Interviewer: The site mixes exposed hydrophobic side chains with charged and polar ones, so a binder has to cover the former without leaving the latter buried and unpaired. The target is the alpha subunit of isoquinoline 1-oxidoreductase from Caulobacter vibrioides, and the binder is a nanobody, numbered sequentially along its chain.

Target: MAFNLTVNGESRIADVDGDTPLLWVLRDTLGLVGTKYGCGAALCGACTVHLDGVPVRACVTPISGVGEQKVTTIEGVGKTTVGAKVQAAWKAVDTPQCGYCQAGQIMSATALLATTPKPTDEEIDAAMNGNLCRCATYIRIKKAIKVAAGLEKA

Starting nanobody: QVQLQESGGGLVQPGGSLRLSCSASGSDFYAGRMGWYRQALGKQRELVANIDSYGDAEYIDSVKGRFTISRDNAKNMVYLQMNSLKPEDTAVYFCNARVIFRDGRYRSEEYWGQGTQVTVSS

Designer: Every structure and binding outcome here is a prediction, and none is measured. Each mutant is built on, and compared with, the best design so far, which we call the reference.

Interviewer: In CDR2, Tyr54 hydrogen-bonds to the target's His50 and lies against its Gly53, Thr72 and Thr80. Does Y54I favour binding or disfavour it?

Designer: It strongly disfavours it in the prediction, which finds no reliable bound arrangement. Isoleucine loses the hydrogen bond, and its branch beside the backbone may fit poorly here.

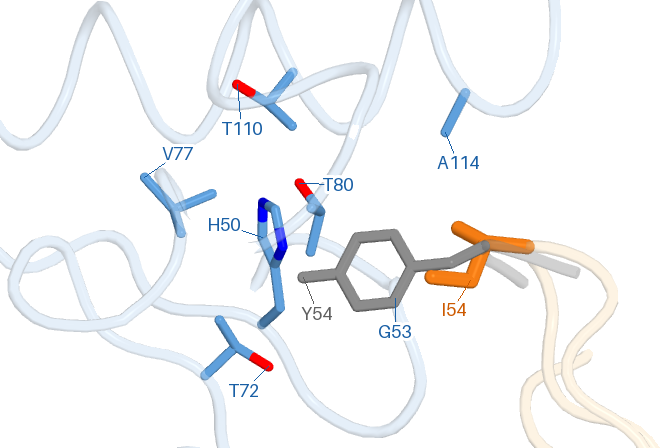
Y54I near the target's His50, Gly53 and Thr80, with the old side chain gray, the new one orange and target residues blue. In every panel, a dashed line is a polar contact in that particular model; the description keeps to bonds found in a majority of the models.

Interviewer: Tyr30, in CDR1, covers the target's Val54 and Pro55, while Tyr54 meets its His50. How does Y30V+Y54H affect recognition?

Designer: Predicted recognition suffers badly, and the complex cannot be placed with confidence. Both side chains shrink, and either could be responsible.

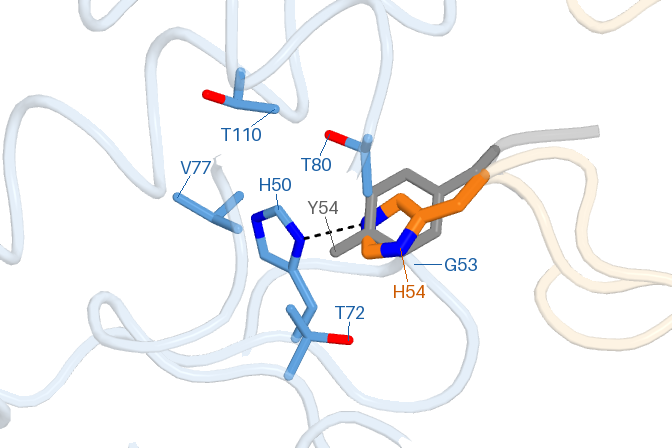
Y54H near the target's His50, Thr72 and Thr80.

Interviewer: Ser53, in CDR2, touches the target's Gly53 and makes a backbone hydrogen bond with its Asp52. Is the binder improved by S53F?

Designer: It appears so: predicted binding improves, and this becomes the reference. Phe53 keeps those contacts and reaches the target's Val54 and Ala114, probably burying nonpolar surface that serine leaves open. In CDR3, Tyr106 also shifts, gaining the target's Leu51, Thr61 and Gly65 while leaving Arg57.

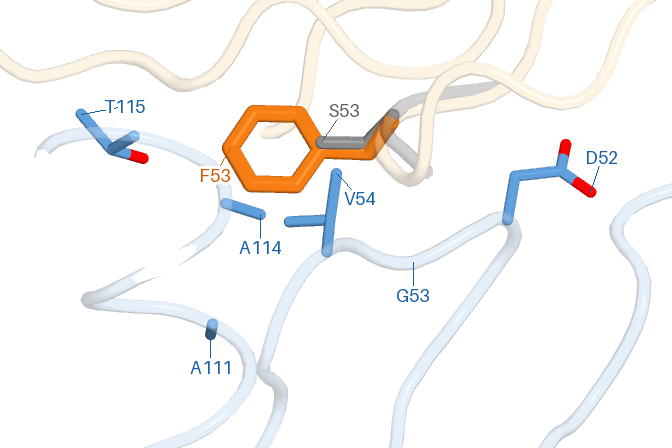
S53F near the target's Gly53, Val54 and Ala114.

Interviewer: Glu58 forms a salt bridge with the target's Lys70. Tyr106 spans its Leu51, Val56, Thr61 and Pro62, and hydrogen-bonds to its Gly65 and Gln69. Is E58P+Y106S favourable?

Designer: It is predicted to be very unfavourable. Pro58 makes no lasting contact, and Ser106 keeps only the target's Val56. The lost charge pair and the lost packing may both matter.

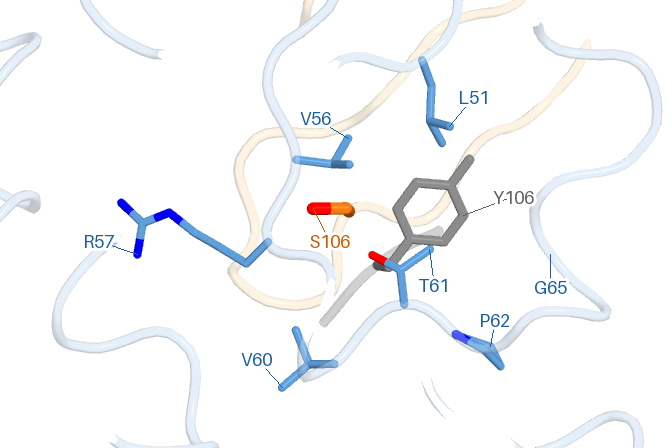
Y106S near the target's Leu51, Val56 and Thr61.

Interviewer: Arg98, in CDR3, rests against the target's Gln69. I wonder what R98Y does to recognition.

Designer: Recognition suffers in the model. Tyr98 still meets that glutamine, but Tyr54 loses a hydrogen bond that it makes to the target's Thr72 in the reference, and Tyr106 loses some packing. Arginine's charge may suit the neighbourhood of the target's Glu68 better.

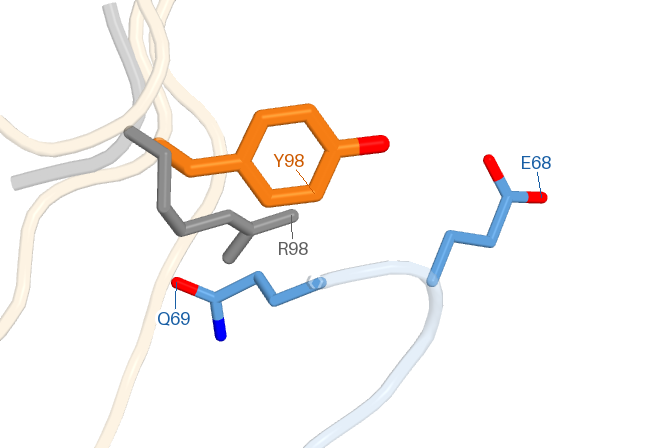
R98Y near the target's Glu68 and Gln69.

Interviewer: The binder's Asp52, in CDR2, lies against the target's own Asp52. Does D52T improve the binder?

Designer: It appears not; predicted binding is far worse, with no dependable pose. Separating like charges might seem helpful, so the contacts don't explain this.

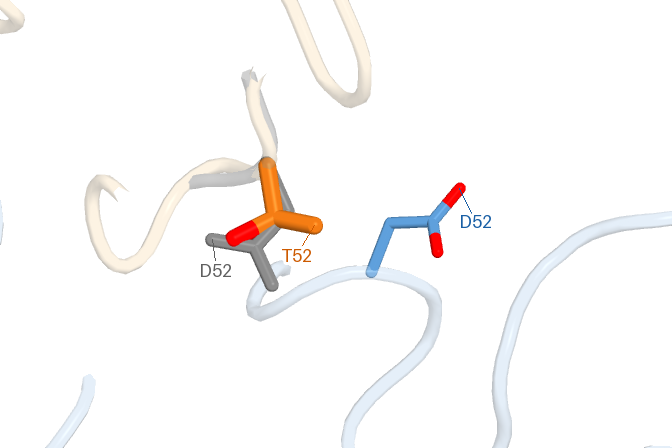
The binder's D52T beside the target's Asp52.

Interviewer: Gly32, in CDR1, just grazes the target's Val54, while Tyr106 covers the patch around its Val56. Which way does G32L+Y106N push binding?

Designer: Strongly against it, by prediction, and no convincing complex emerges. Leucine may crowd the glycine's position, and asparagine offers little nonpolar surface, but their effects can't be separated.

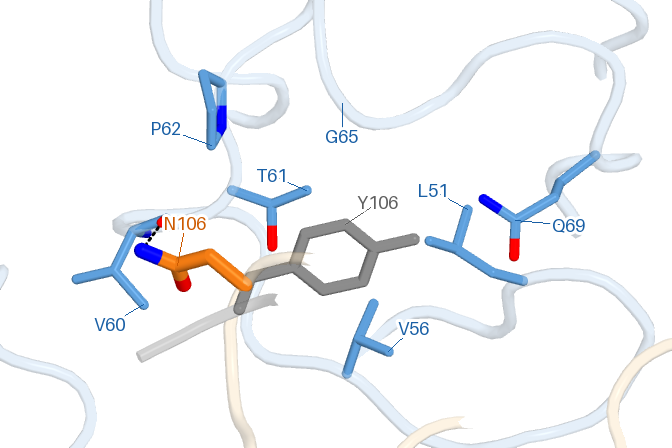
Y106N near the target's Leu51, Val56 and Pro62.

Interviewer: Ser108, in CDR3, only brushes the target's Gly65 and Gln69. What is the effect of S108H on recognition?

Designer: Predicted recognition suffers. His108 hydrogen-bonds to both residues, and Arg98 gains a salt bridge with the target's Glu68. However, Tyr106 loses the target's Leu51 and its packing on Gly65, and Tyr54 its bond to Thr72. The new contacts may come at the expense of the existing fit.

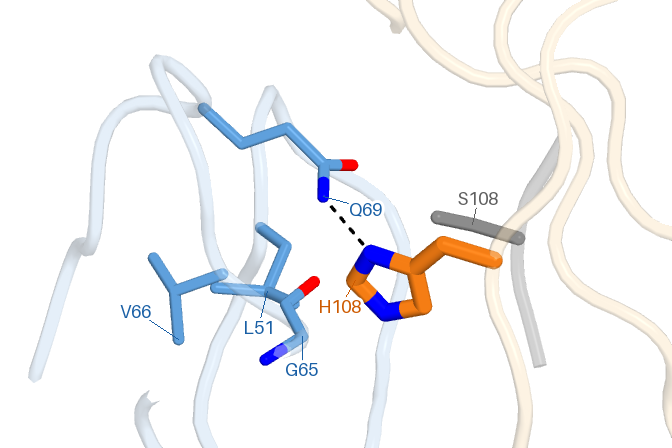
S108H near the target's Gly65 and Gln69.

Interviewer: Take Tyr30, on the target's Val54 and Pro55, together with the lightly touching Ser108. Is Y30M+S108N an improvement?

Designer: It appears not; computed binding worsens greatly. Met30 keeps both partners, while Asn108 skims the target's Gly65 and Gly67. Tyr54 again loses its bond to the target's Thr72, but such small differences don't explain so large a drop.

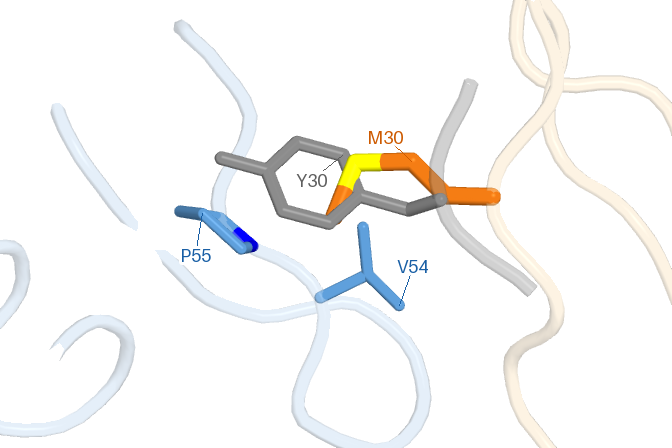
Y30M near the target's Val54 and Pro55.

Interviewer: Does Y30L alone, over that same valine and proline, favour binding or disfavour it?

Designer: It disfavours it, the model says. Leu30 holds the target's Val54 but loses Pro55. Aromatic rings stack well on proline, which may be tyrosine's advantage.

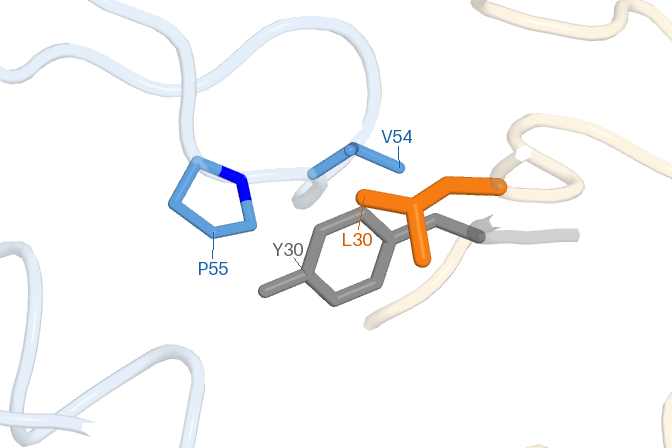
Y30L near the target's Val54 and Pro55.

Interviewer: Arg98 and Ser108 both sit by the target's Gln69. How well is the target recognised with R98Y+S108A?

Designer: Less well, according to the prediction. Both new residues keep the old contacts, yet Tyr54's bond to the target's Thr72 goes. R98Y is unfavourable alone, and alanine evidently doesn't rescue it.

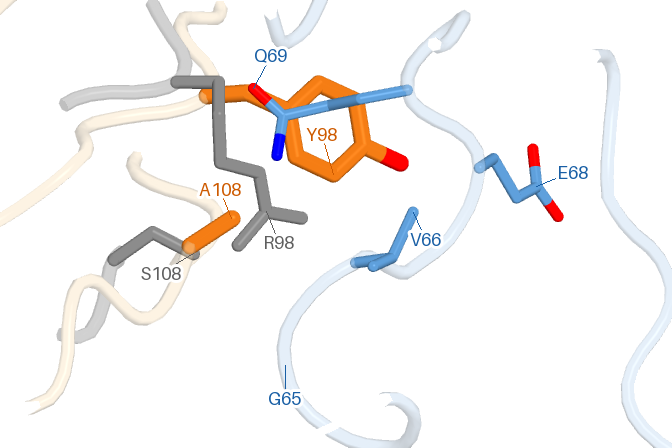
R98Y+S108A near the target's Gly65, Glu68 and Gln69.

Interviewer: Back to the binder's Asp52, facing the target's aspartate. Is the binder improved by D52S?

Designer: It appears not; predicted binding falls sharply, and the pose is uncertain. With threonine also failing, I suspect the carboxylate helps organise the binder itself, though the target contacts don't show that.

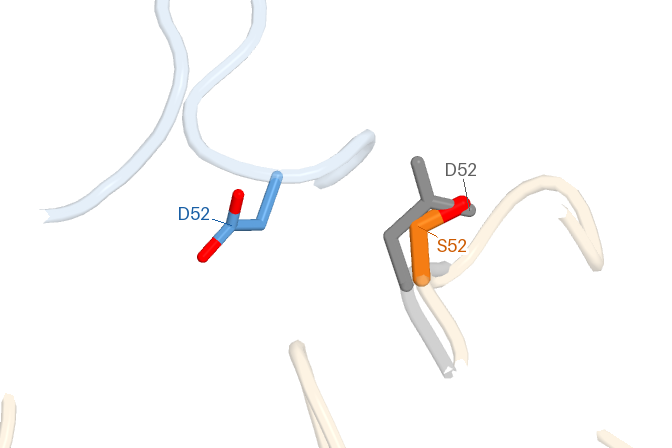
The binder's D52S beside the target's Asp52.

Interviewer: Arg33, in CDR1, forms a salt bridge with the target's Asp52 but sits near its like-charged Lys70. Tyr54 bonds to its His50 and Thr72. Does R33F+Y54I favour binding?

Designer: It heavily disfavours it in the model, leaving no trustworthy pose. Losing the salt bridge could hurt, but Y54I already does this much on the starting design, so Arg33's share is unknown.

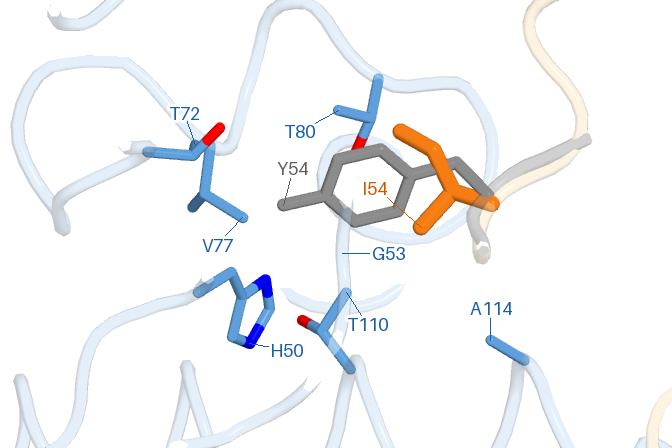
Y54I, with the mutant laid onto the earlier design's pose, near the target's His50, Thr72 and Thr80.

Interviewer: Phe53 lies over the target's Gly53, Val54 and Ala114, and Ile100, in CDR3, over its Val54 and Val56. I wonder how F53K+I100M affects recognition.

Designer: Predicted recognition suffers severely, with no settled complex. Lysine would bring a charge onto a nonpolar patch, a plausible cause, although methionine may contribute.

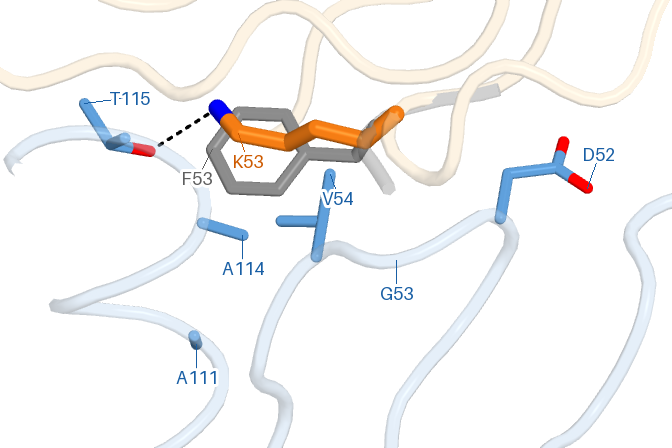
F53K near the target's Gly53, Val54 and Ala114.

Interviewer: Consider Gly32 again, beside the target's Val54, and Tyr106, across its Val56 and Thr61. Is the binder better with G32L+Y106W?

Designer: It appears not; predicted binding is much worse, and the docking is unresolved. Tryptophan may be too bulky, but both mutants containing Leu32 fare this way, which casts suspicion on the leucine.

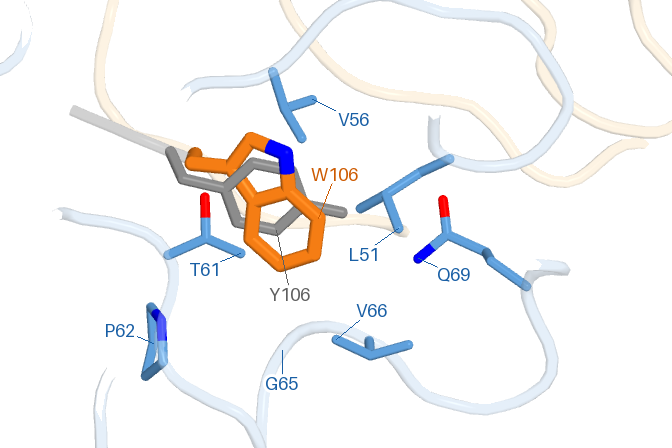
Y106W near the target's Val56, Thr61 and Pro62.

Interviewer: Tyr54 hydrogen-bonds to the target's His50 and Thr72, and Tyr106 to its Gly65 and Gln69. Does Y54L+Y106V favour binding or disfavour it?

Designer: It favours it in the prediction, and becomes the reference. Those hydrogen bonds go, but Leu54 nestles against the target's His50, Gly53, Thr80 and Thr110. Val106 touches its Val56 and Thr61 and makes a backbone hydrogen bond with its Val60. Phe53 also reaches the target's Ala111, and Arg102 bonds to the backbone of its Pro55.

Smaller nonpolar side chains may let the loops sit closer, and leucine branches farther from the backbone than isoleucine. Neither change can be credited alone.

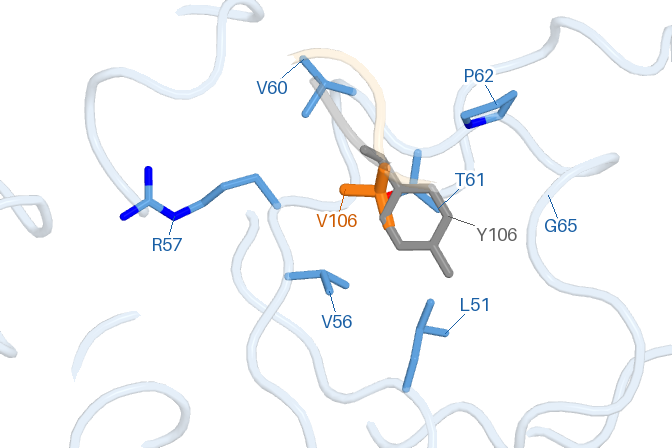
Y106V near the target's Val56, Val60 and Thr61.

Interviewer: Gly32 still has only a glancing contact with the target's Val54. What does G32R do to recognition?

Designer: Modelled recognition suffers greatly, and no credible pose remains. As with leucine, there may be no room for a large side chain, or the loop may need glycine's flexibility.

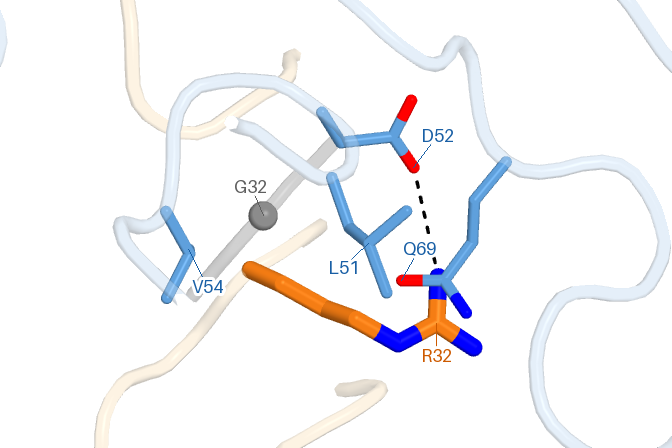
G32R near the target's Leu51, Asp52 and Val54.

Interviewer: Which design is best overall?

Designer: The one carrying S53F+Y54L+Y106V. It is predicted to bind far better than the start, with moderate confidence in its interface.

Final nanobody: QVQLQESGGGLVQPGGSLRLSCSASGSDFYAGRMGWYRQALGKQRELVANIDFLGDAEYIDSVKGRFTISRDNAKNMVYLQMNSLKPEDTAVYFCNARVIFRDGRVRSEEYWGQGTQVTVSS

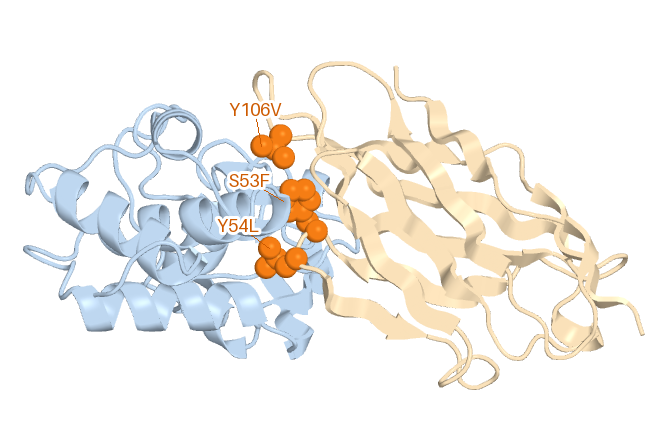
The final complex, with the target pale blue, the binder pale orange and side chains that differ from the start as orange spheres.

Interviewer: What does this target want from a binder?

Designer: The predictions favour nonpolar cover around the target's Gly53, Val54, Pro55 and Val56. On the binder, that means aromatic rings at 30 and 53, with Ile100 alongside, and leucine at 54 paired with valine at 106. Backbone hydrogen bonds from Phe53, Arg102 and Val106 accompany that packing.

The favoured design also pairs its charges: the binder's Arg33, Glu58 and Arg105 meet the target's Asp52, Lys70 and Asp19, respectively, though none of these bridges is tested alone.

The predictions favour keeping the binder's Gly32, Asp52, Arg98 and Ser108. They argue against bulk at 32, isoleucine at 54 and probably charge at 53, and against adding hydrogen bonds at 108 at the cost of neighbouring packing.